Substitutions in a minibinder against a PASTA domain-containing protein

The target is a PASTA domain-containing protein from Actinomycetota.

Target sequence: MKFNQLRRSKGWIVLLATIIGLSYGGYTFVHRAVTTQVYVTNCGILDYKPTALLKYCADAGVRIDKIEWRTWSADGATGEGLYQINDCTPTCVAGKPHFADVEIILSKGKSIEGKKALTYISIKTKDGTNLPLSNSHSDEWPMELAG

Starting binder sequence: SKELRKLIRQFRTEISKMQAALKAAAKKAKKSPGKAIQFARVFRIQGPMLKKMQRKLKRLEAELKRLQ

Modelled complex:
Amino acid sequence: MKFNQLRRSKGWIVLLATIIGLSYGGYTFVHRAVTTQVYVTNCGILDYKPTALLKYCADAGVRIDKIEWRTWSADGATGEGLYQINDCTPTCVAGKPHFADVEIILSKGKSIEGKKALTYISIKTKDGTNLPLSNSHSDEWPMELAG
Amino acid sequence: SKELRKLIRQFRTEISKMQAALKAAAKKAKKSPGKAIQFARVFRIQGPMLKKMQRKLKRLEAELKRLQ
């Protein structure tokens, strides 16, 4: 009786250590999966493969809609979308929109809130013509409110 | 932290600018059917983003309070 209690105590200790080990392993696996997923800063919000991106958060005058991503990784992302710029007449919210199809490249990954986030965007028109209301076929900017 | 306070200030500023812009556009849209359609298209993107930014600001403010 007492000798079996001692052996069962050792078995119980091994069982507890195994449960703790498996619980810790499970925790680290989920944590690693979440922290290795890549995002983009979109007005300070960490978005995963968003279908829209804003150039200026307070002003809806410049954005990219209908985004389709081809590649998405910690080293960058590539895709295409519909660039939209407002002529800001009478205001940038209520003005007339102008459109172009663009290629998109995201870059400059940083650690933000413990997650990998791309913080820089470059675009160019697919047909090589100038962006609407612009003298350039391309544009690039740092994503706002990355922190 | 200094960096957290700076980020909170930036969020407050951008949220305030966005609210003002949407309010002004909504006023003009009431007077013209064409402007109402343009406002609806813009609001579909900016409205949800504004709500997300407001929720994140509350989380940042709560974190700052916890650190003090």

All structures and binding effects here are computed by a model, and none is measured.

1. Is this binder improved by A25->R, which replaces a first-helix alanine resting against target V93? It appears so, by a large predicted margin. R25 only grazes target G61, but elsewhere binder K35 gains a hydrogen bond to the target V93 backbone, binder K28 shifts from target T91 to V93, and binder I45 meets target A52. The benefit may therefore come from how the helices settle on the target. This mutant becomes the parent, the design on which we build and against which we compare.

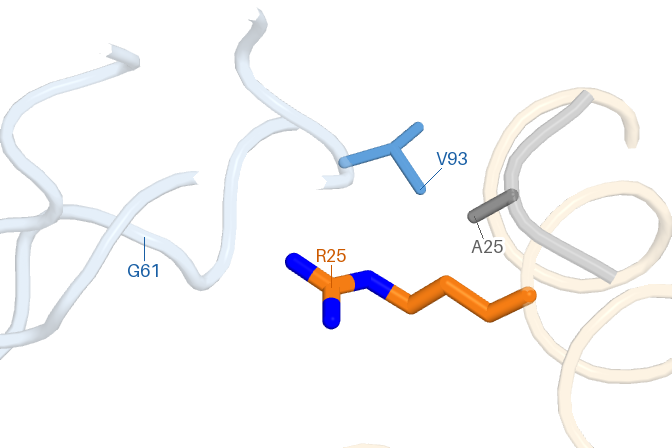
A25->R near target G61 and V93, with the old side chain gray, the new one orange and target residues blue. Dashes in these pictures mark polar contacts in a single prediction; the discussion ignores those that don't recur across predictions.

2. Binder Q10 brushes target L145, while binder K56 hydrogen-bonds to the target's G44 backbone, lies against its I45 and forms a salt bridge with its E113. Should we expect Q10->F with K56->A to keep, gain or lose binding? It is likely to lose a great deal. The model cannot place this mutant reliably. Alanine can make neither of the lysine's polar interactions, a plausible cause, although the phenylalanine may share the blame.

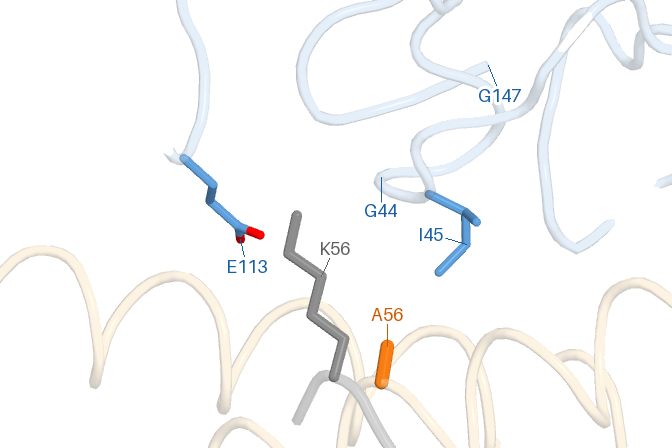
K56->A beside target G44, I45, E113 and G147.

3. Binder E14 touches target L145 and sits near the like charge of target E144. Binder Q46 contacts target L54 and A60 and hydrogen-bonds to the target C57 backbone. Is E14->R with Q46->N predicted to improve on the parent? No, it is a step backward. R14 forms a salt bridge with target E144, but the shorter N46 loses the backbone bond and only skims its neighbours. Binder F11 and M18 also lose target L145 and A58, respectively. Perhaps the shortened reach at 46 outweighs the new charge pair, though the effects cannot be separated.

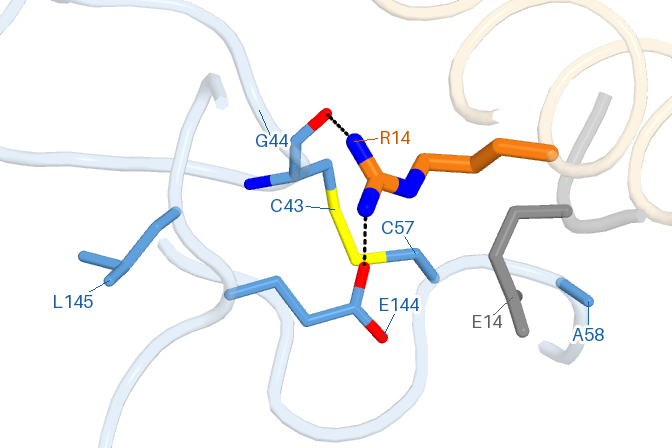
E14->R with target E144, L145 and nearby residues.

4. Suppose L7->K and E14->D are present, changing the leucine that rests on target G147 and the glutamate beside target E144 and L145. Does the binder become poorer? Yes, much poorer in the prediction, and no dependable pose emerges. Lysine puts a charge at a nonpolar contact, while aspartate keeps the negative charge with less chain for packing. Either could be responsible.

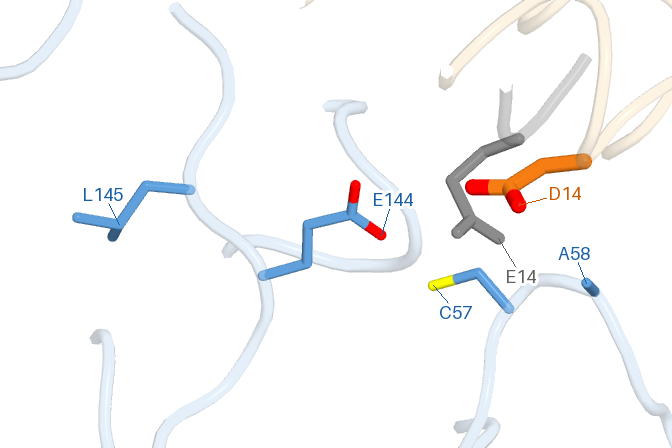
E14->D with target C57, A58, E144 and L145.

5. Binder K35, in the second helix, hydrogen-bonds to the target V93 backbone. Is it true, as a colleague might think, that K35->L binds more poorly than the parent? No, predicted binding is comparable. Leucine gives up the bond and settles against target A94, so a nonpolar contact may compensate for a polar one. The parent keeps its lysine.

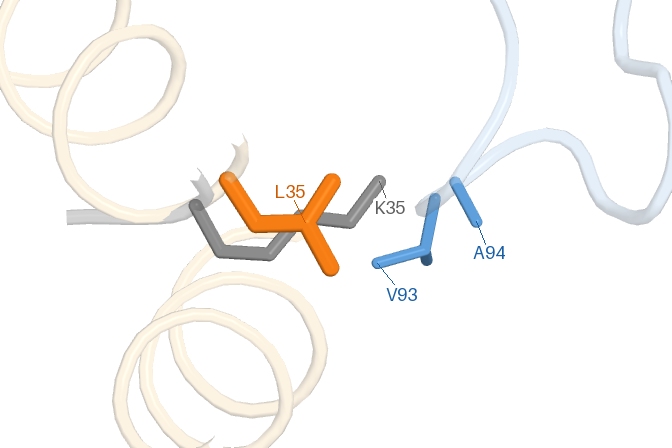
K35->L next to target V93 and A94.

6. Binder M18 lies against target C57 and A58, in a loop. Is the binder improved by M18->Y? It appears not; predicted binding worsens sharply. With no trustworthy pose to inspect, we can only infer that a flexible methionine fits this loop where a broad, rigid ring with a hydroxyl does not.

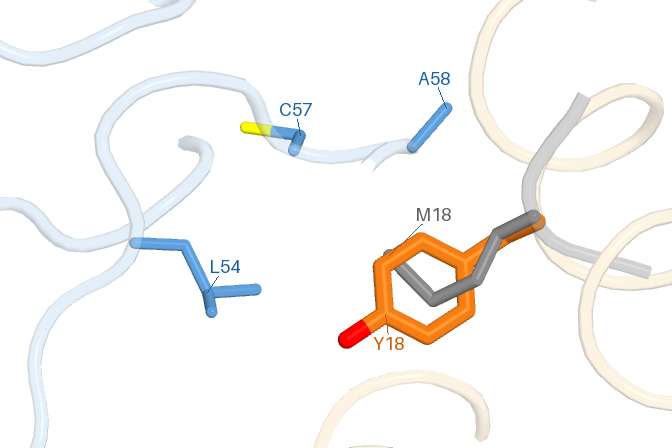
M18->Y beside target L54, C57 and A58.

7. Return to binder K35 and its bond to the target V93 backbone. Is K35->F expected to keep, gain or lose binding? It is likely to keep it. The ring lies against target V93 and A94. Lysine, leucine and phenylalanine all serve about equally, which suggests a tolerant position, and the parent is unchanged.

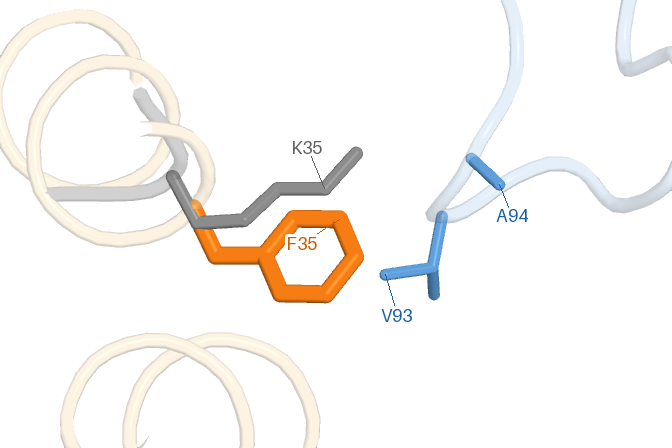
K35->F next to target V93 and A94.

8. Binder R25 makes only a glancing contact with target G61. Is R25->K predicted to be an improvement on the parent? No, the two are roughly equal. Lysine finds no lasting partner on the target, so the advantage over alanine probably lies in length or positive charge, which both residues offer. Arginine stays.

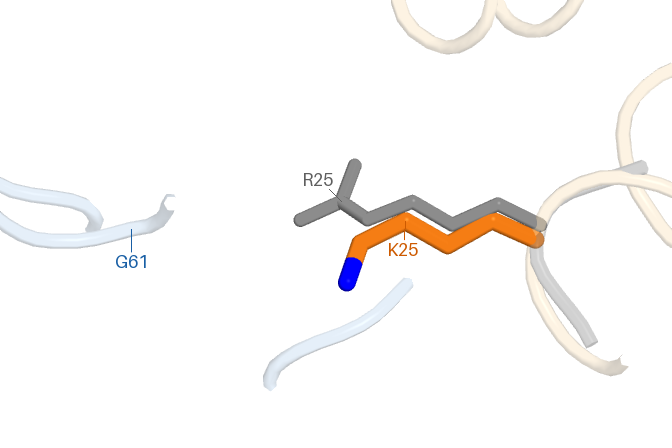
R25->K near target G61.

9. Suppose we have Q46->F, replacing the glutamine that touches target L54 and A60 and bonds to the target C57 backbone. Is the result a poorer binder? Yes, it is predicted to be far poorer. Phenylalanine still contacts target L54 and A60, but the hydrogen bond is gone, and binder I45 leaves target A52. Packing alone seems unable to replace an amide that pairs with the loop backbone.

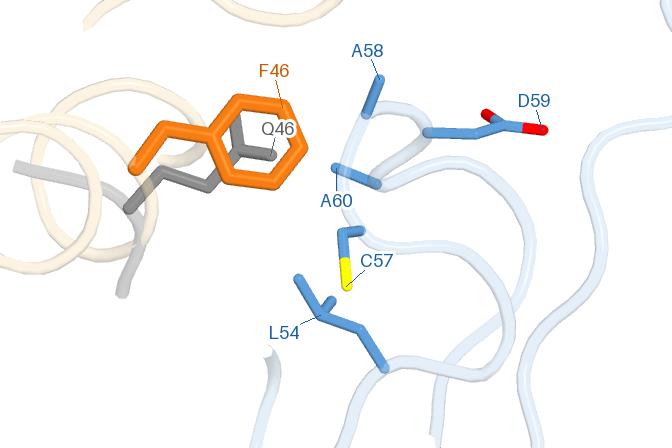
Q46->F among target L54, C57, A58, D59 and A60.

10. Now take E14->Q, beside target E144 and L145, together with Q46->R, at that same bond to target C57. Would a colleague be justified in expecting weaker binding than the parent's? Yes, the predicted loss is large, and the model settles on no reliable arrangement. Removing a repulsion at 14 ought to be mild, so suspicion falls on the long, charged arginine at 46, though this pair cannot establish that.

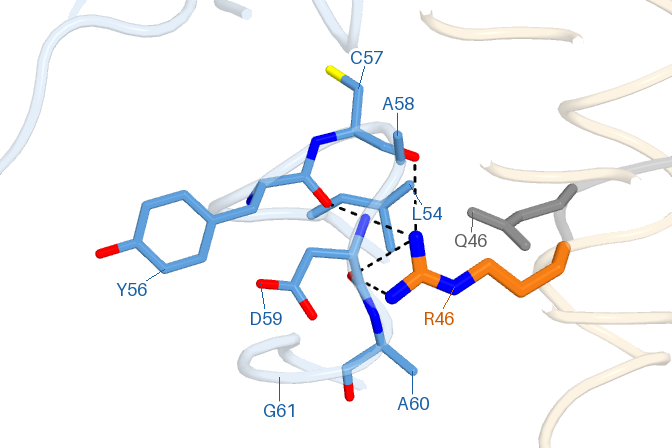
Q46->R with target L54 and the stretch from Y56 to G61.

11. In the parent, binder K28 leans on target V93 and binder V42 on target A60. Is the binder improved by K28->A with V42->F? It appears so; predicted binding is stronger. A28 scarcely reaches target V93, while F42 covers target D59 as well as A60. Binder R25 gains a hydrogen bond to the target C92 backbone, and binder R44 a salt bridge with target D65. The ring may fill space over the loop, or the alanine may let the helix reseat. Both substitutions pass into the new parent.

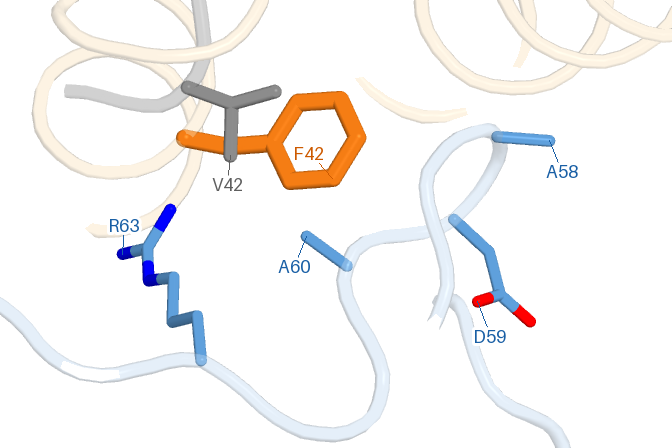
V42->F with target A58, D59, A60 and R63.

12. Binder R41 just brushes target R63. Should R41->D keep, gain or lose binding? It is likely to gain, and this mutant becomes the parent. The aspartate's own contacts do not explain why, since it sits near the like charge of target D65. Elsewhere, binder Q38 gains a hydrogen bond to the target G95 backbone, and binder F39 meets target V93. Reversing the charge near target R63 may help the second helix settle against that loop.

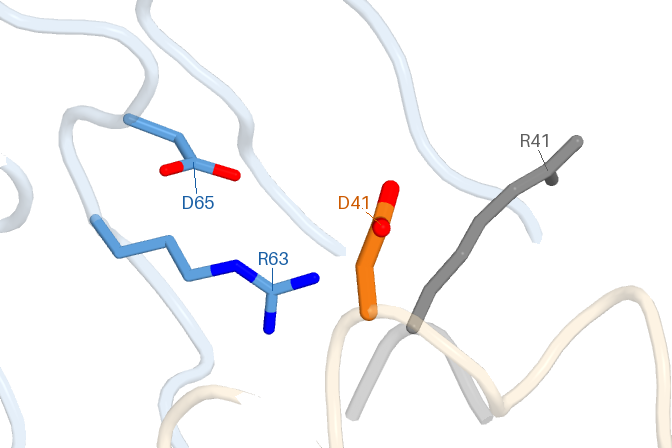
R41->D near target R63 and D65.

13. Binder L7 rests on target G147, and binder F11 on target G44 and L145. Is L7->I with F11->Q predicted to improve on the parent? No, it sets binding back. Neither new residue holds a steady contact, and binder Q46 loses a hydrogen bond to the target A58 backbone along with its contact with target A60. This end of the first helix probably needs nonpolar reach, though we cannot apportion the loss.

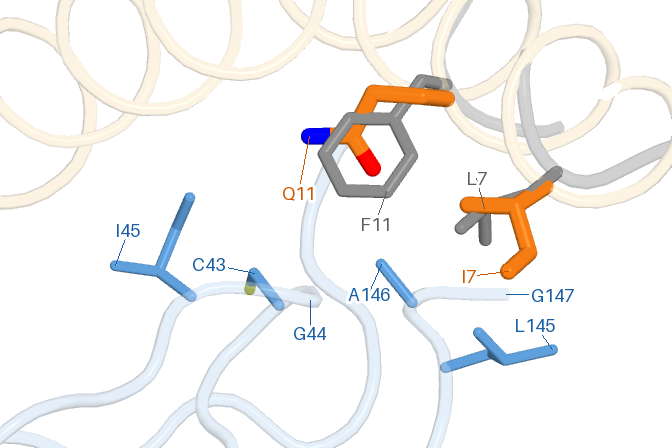
F11->Q and L7->I with target G44, L145, G147 and their neighbours.

14. Suppose K6->E reverses the charge of a binder residue that has no lasting contact with the target. Does the binder become poorer? No, it is predicted to be about as good as before. E6 also stays clear of the target, which probably explains the indifference, although binder E14 regains target L145. The substitution is not carried forward.

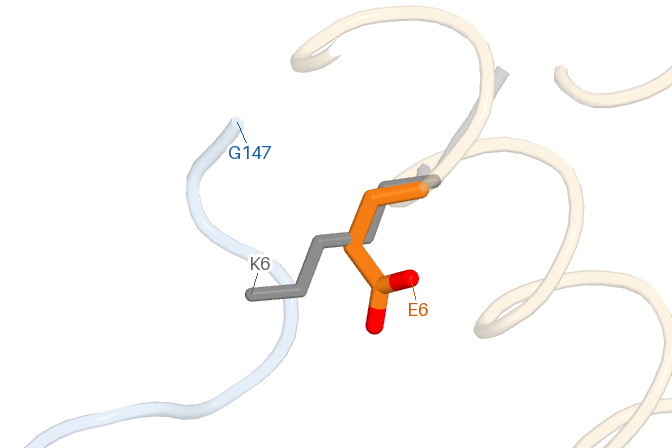
K6->E with target G147.

15. Binder D41 still lies near the negative charge of target D65. Is it true that D41->L binds more poorly than the parent? Yes, the prediction says so. Leucine removes the like-charge pairing but hardly reaches target R63, and the contacts of binder Q38 and F39 with target G95 and V93 disappear. Those contacts may be worth more than relief from the repulsion.

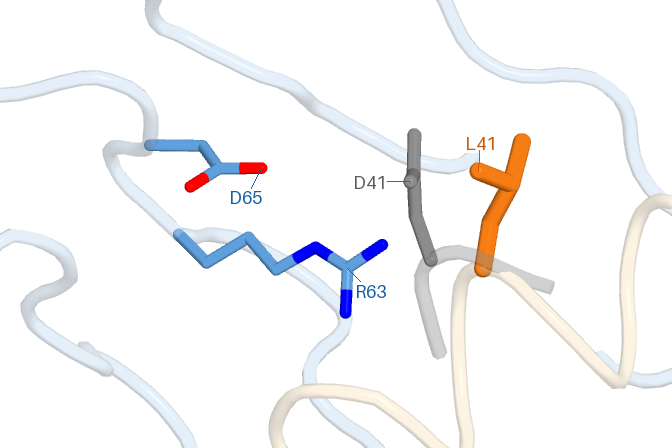
D41->L near target R63 and D65.

16. Binder F11 covers target G44 and L145, while binder K52 lies along target I45 and forms a salt bridge with target D47. Is the binder improved by F11->M with K52->T? It appears not; modelled binding worsens. M11 keeps target L145 but loses G44, and T52 keeps target I45 but loses the salt bridge. Binder Q46 also gives up its bond to target C57. Each replacement does only part of the old job, and either may account for the decline.

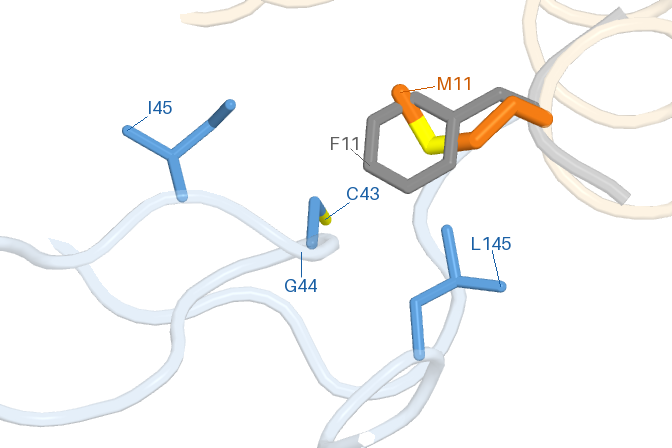
F11->M with target C43, G44, I45 and L145.

17. Binder M49 nestles among target N42, C43, I45 and L54. Do we expect M49->V to keep, gain or lose binding? It is likely to lose heavily. Valine reaches only target C43 and L54. Binder Q38 and Q46 lose their bonds to target G95 and A58, and binder F39 leaves target V93. A new salt bridge between binder D41 and target R63 does not rescue it. A short, branched side chain, also less suited to a helix, probably underfills this site.

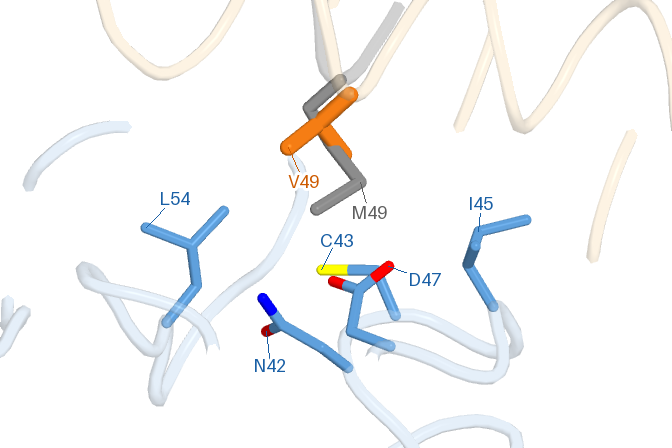
M49->V among target N42, C43, I45, D47 and L54.

18. Consider D41->Q, which keeps the binder residue near target D65 polar but removes its charge. Is this predicted to be an improvement on the parent? No, it is a step backward. Like leucine, glutamine only grazes target R63, and binder Q38 and F39 again lose target G95 and V93. Polarity alone seems insufficient, so aspartate's charge or small size may be what matters.

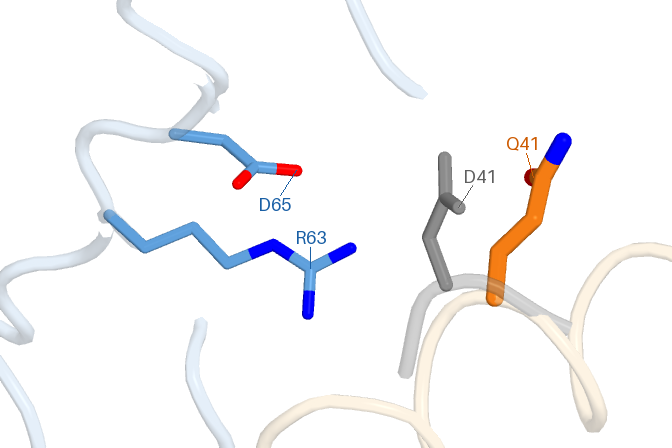
D41->Q near target R63 and D65.

The best design overall is mutant 12, carrying A25->R, K28->A, R41->D and V42->F. Its interface is modelled with confidence, and it is predicted to bind far better than the start.

Final binder sequence: SKELRKLIRQFRTEISKMQAALKARAKAAKKSPGKAIQFADFFRIQGPMLKKMQRKLKRLEAELKRLQ

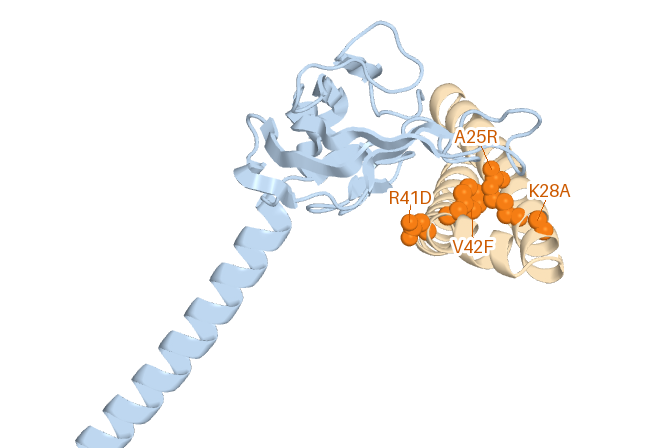
The whole final complex, with the target pale blue, the binder pale orange and side chains that differ from the start as orange spheres.

What, then, does this target want from a binder? The predictions favor long, flexible, nonpolar side chains at binder 18 and 49, with methionine against target C57 and A58 and again among target N42, C43, I45 and L54. At binder 46 they favor glutamine, whose amide can bond to the target backbone at C57 and A58. Paired substitutions suggest, less firmly, keeping binder L7 and F11 against the target's C-terminal residues, and binder K52 and K56 opposite target D47 and E113.

Around these, the predictions favor a long, positive residue at binder 25, aspartate at 41 over arginine, leucine or glutamine, and phenylalanine at 42 together with alanine at 28. Binder positions 6 and 35 tolerate the changes tried. The predictions argue against tyrosine at binder 18, valine at 49 and any of the tested replacements for Q46. They also caution against removing a like charge on sight, because the contacts a residue appears to support elsewhere may matter more than its own.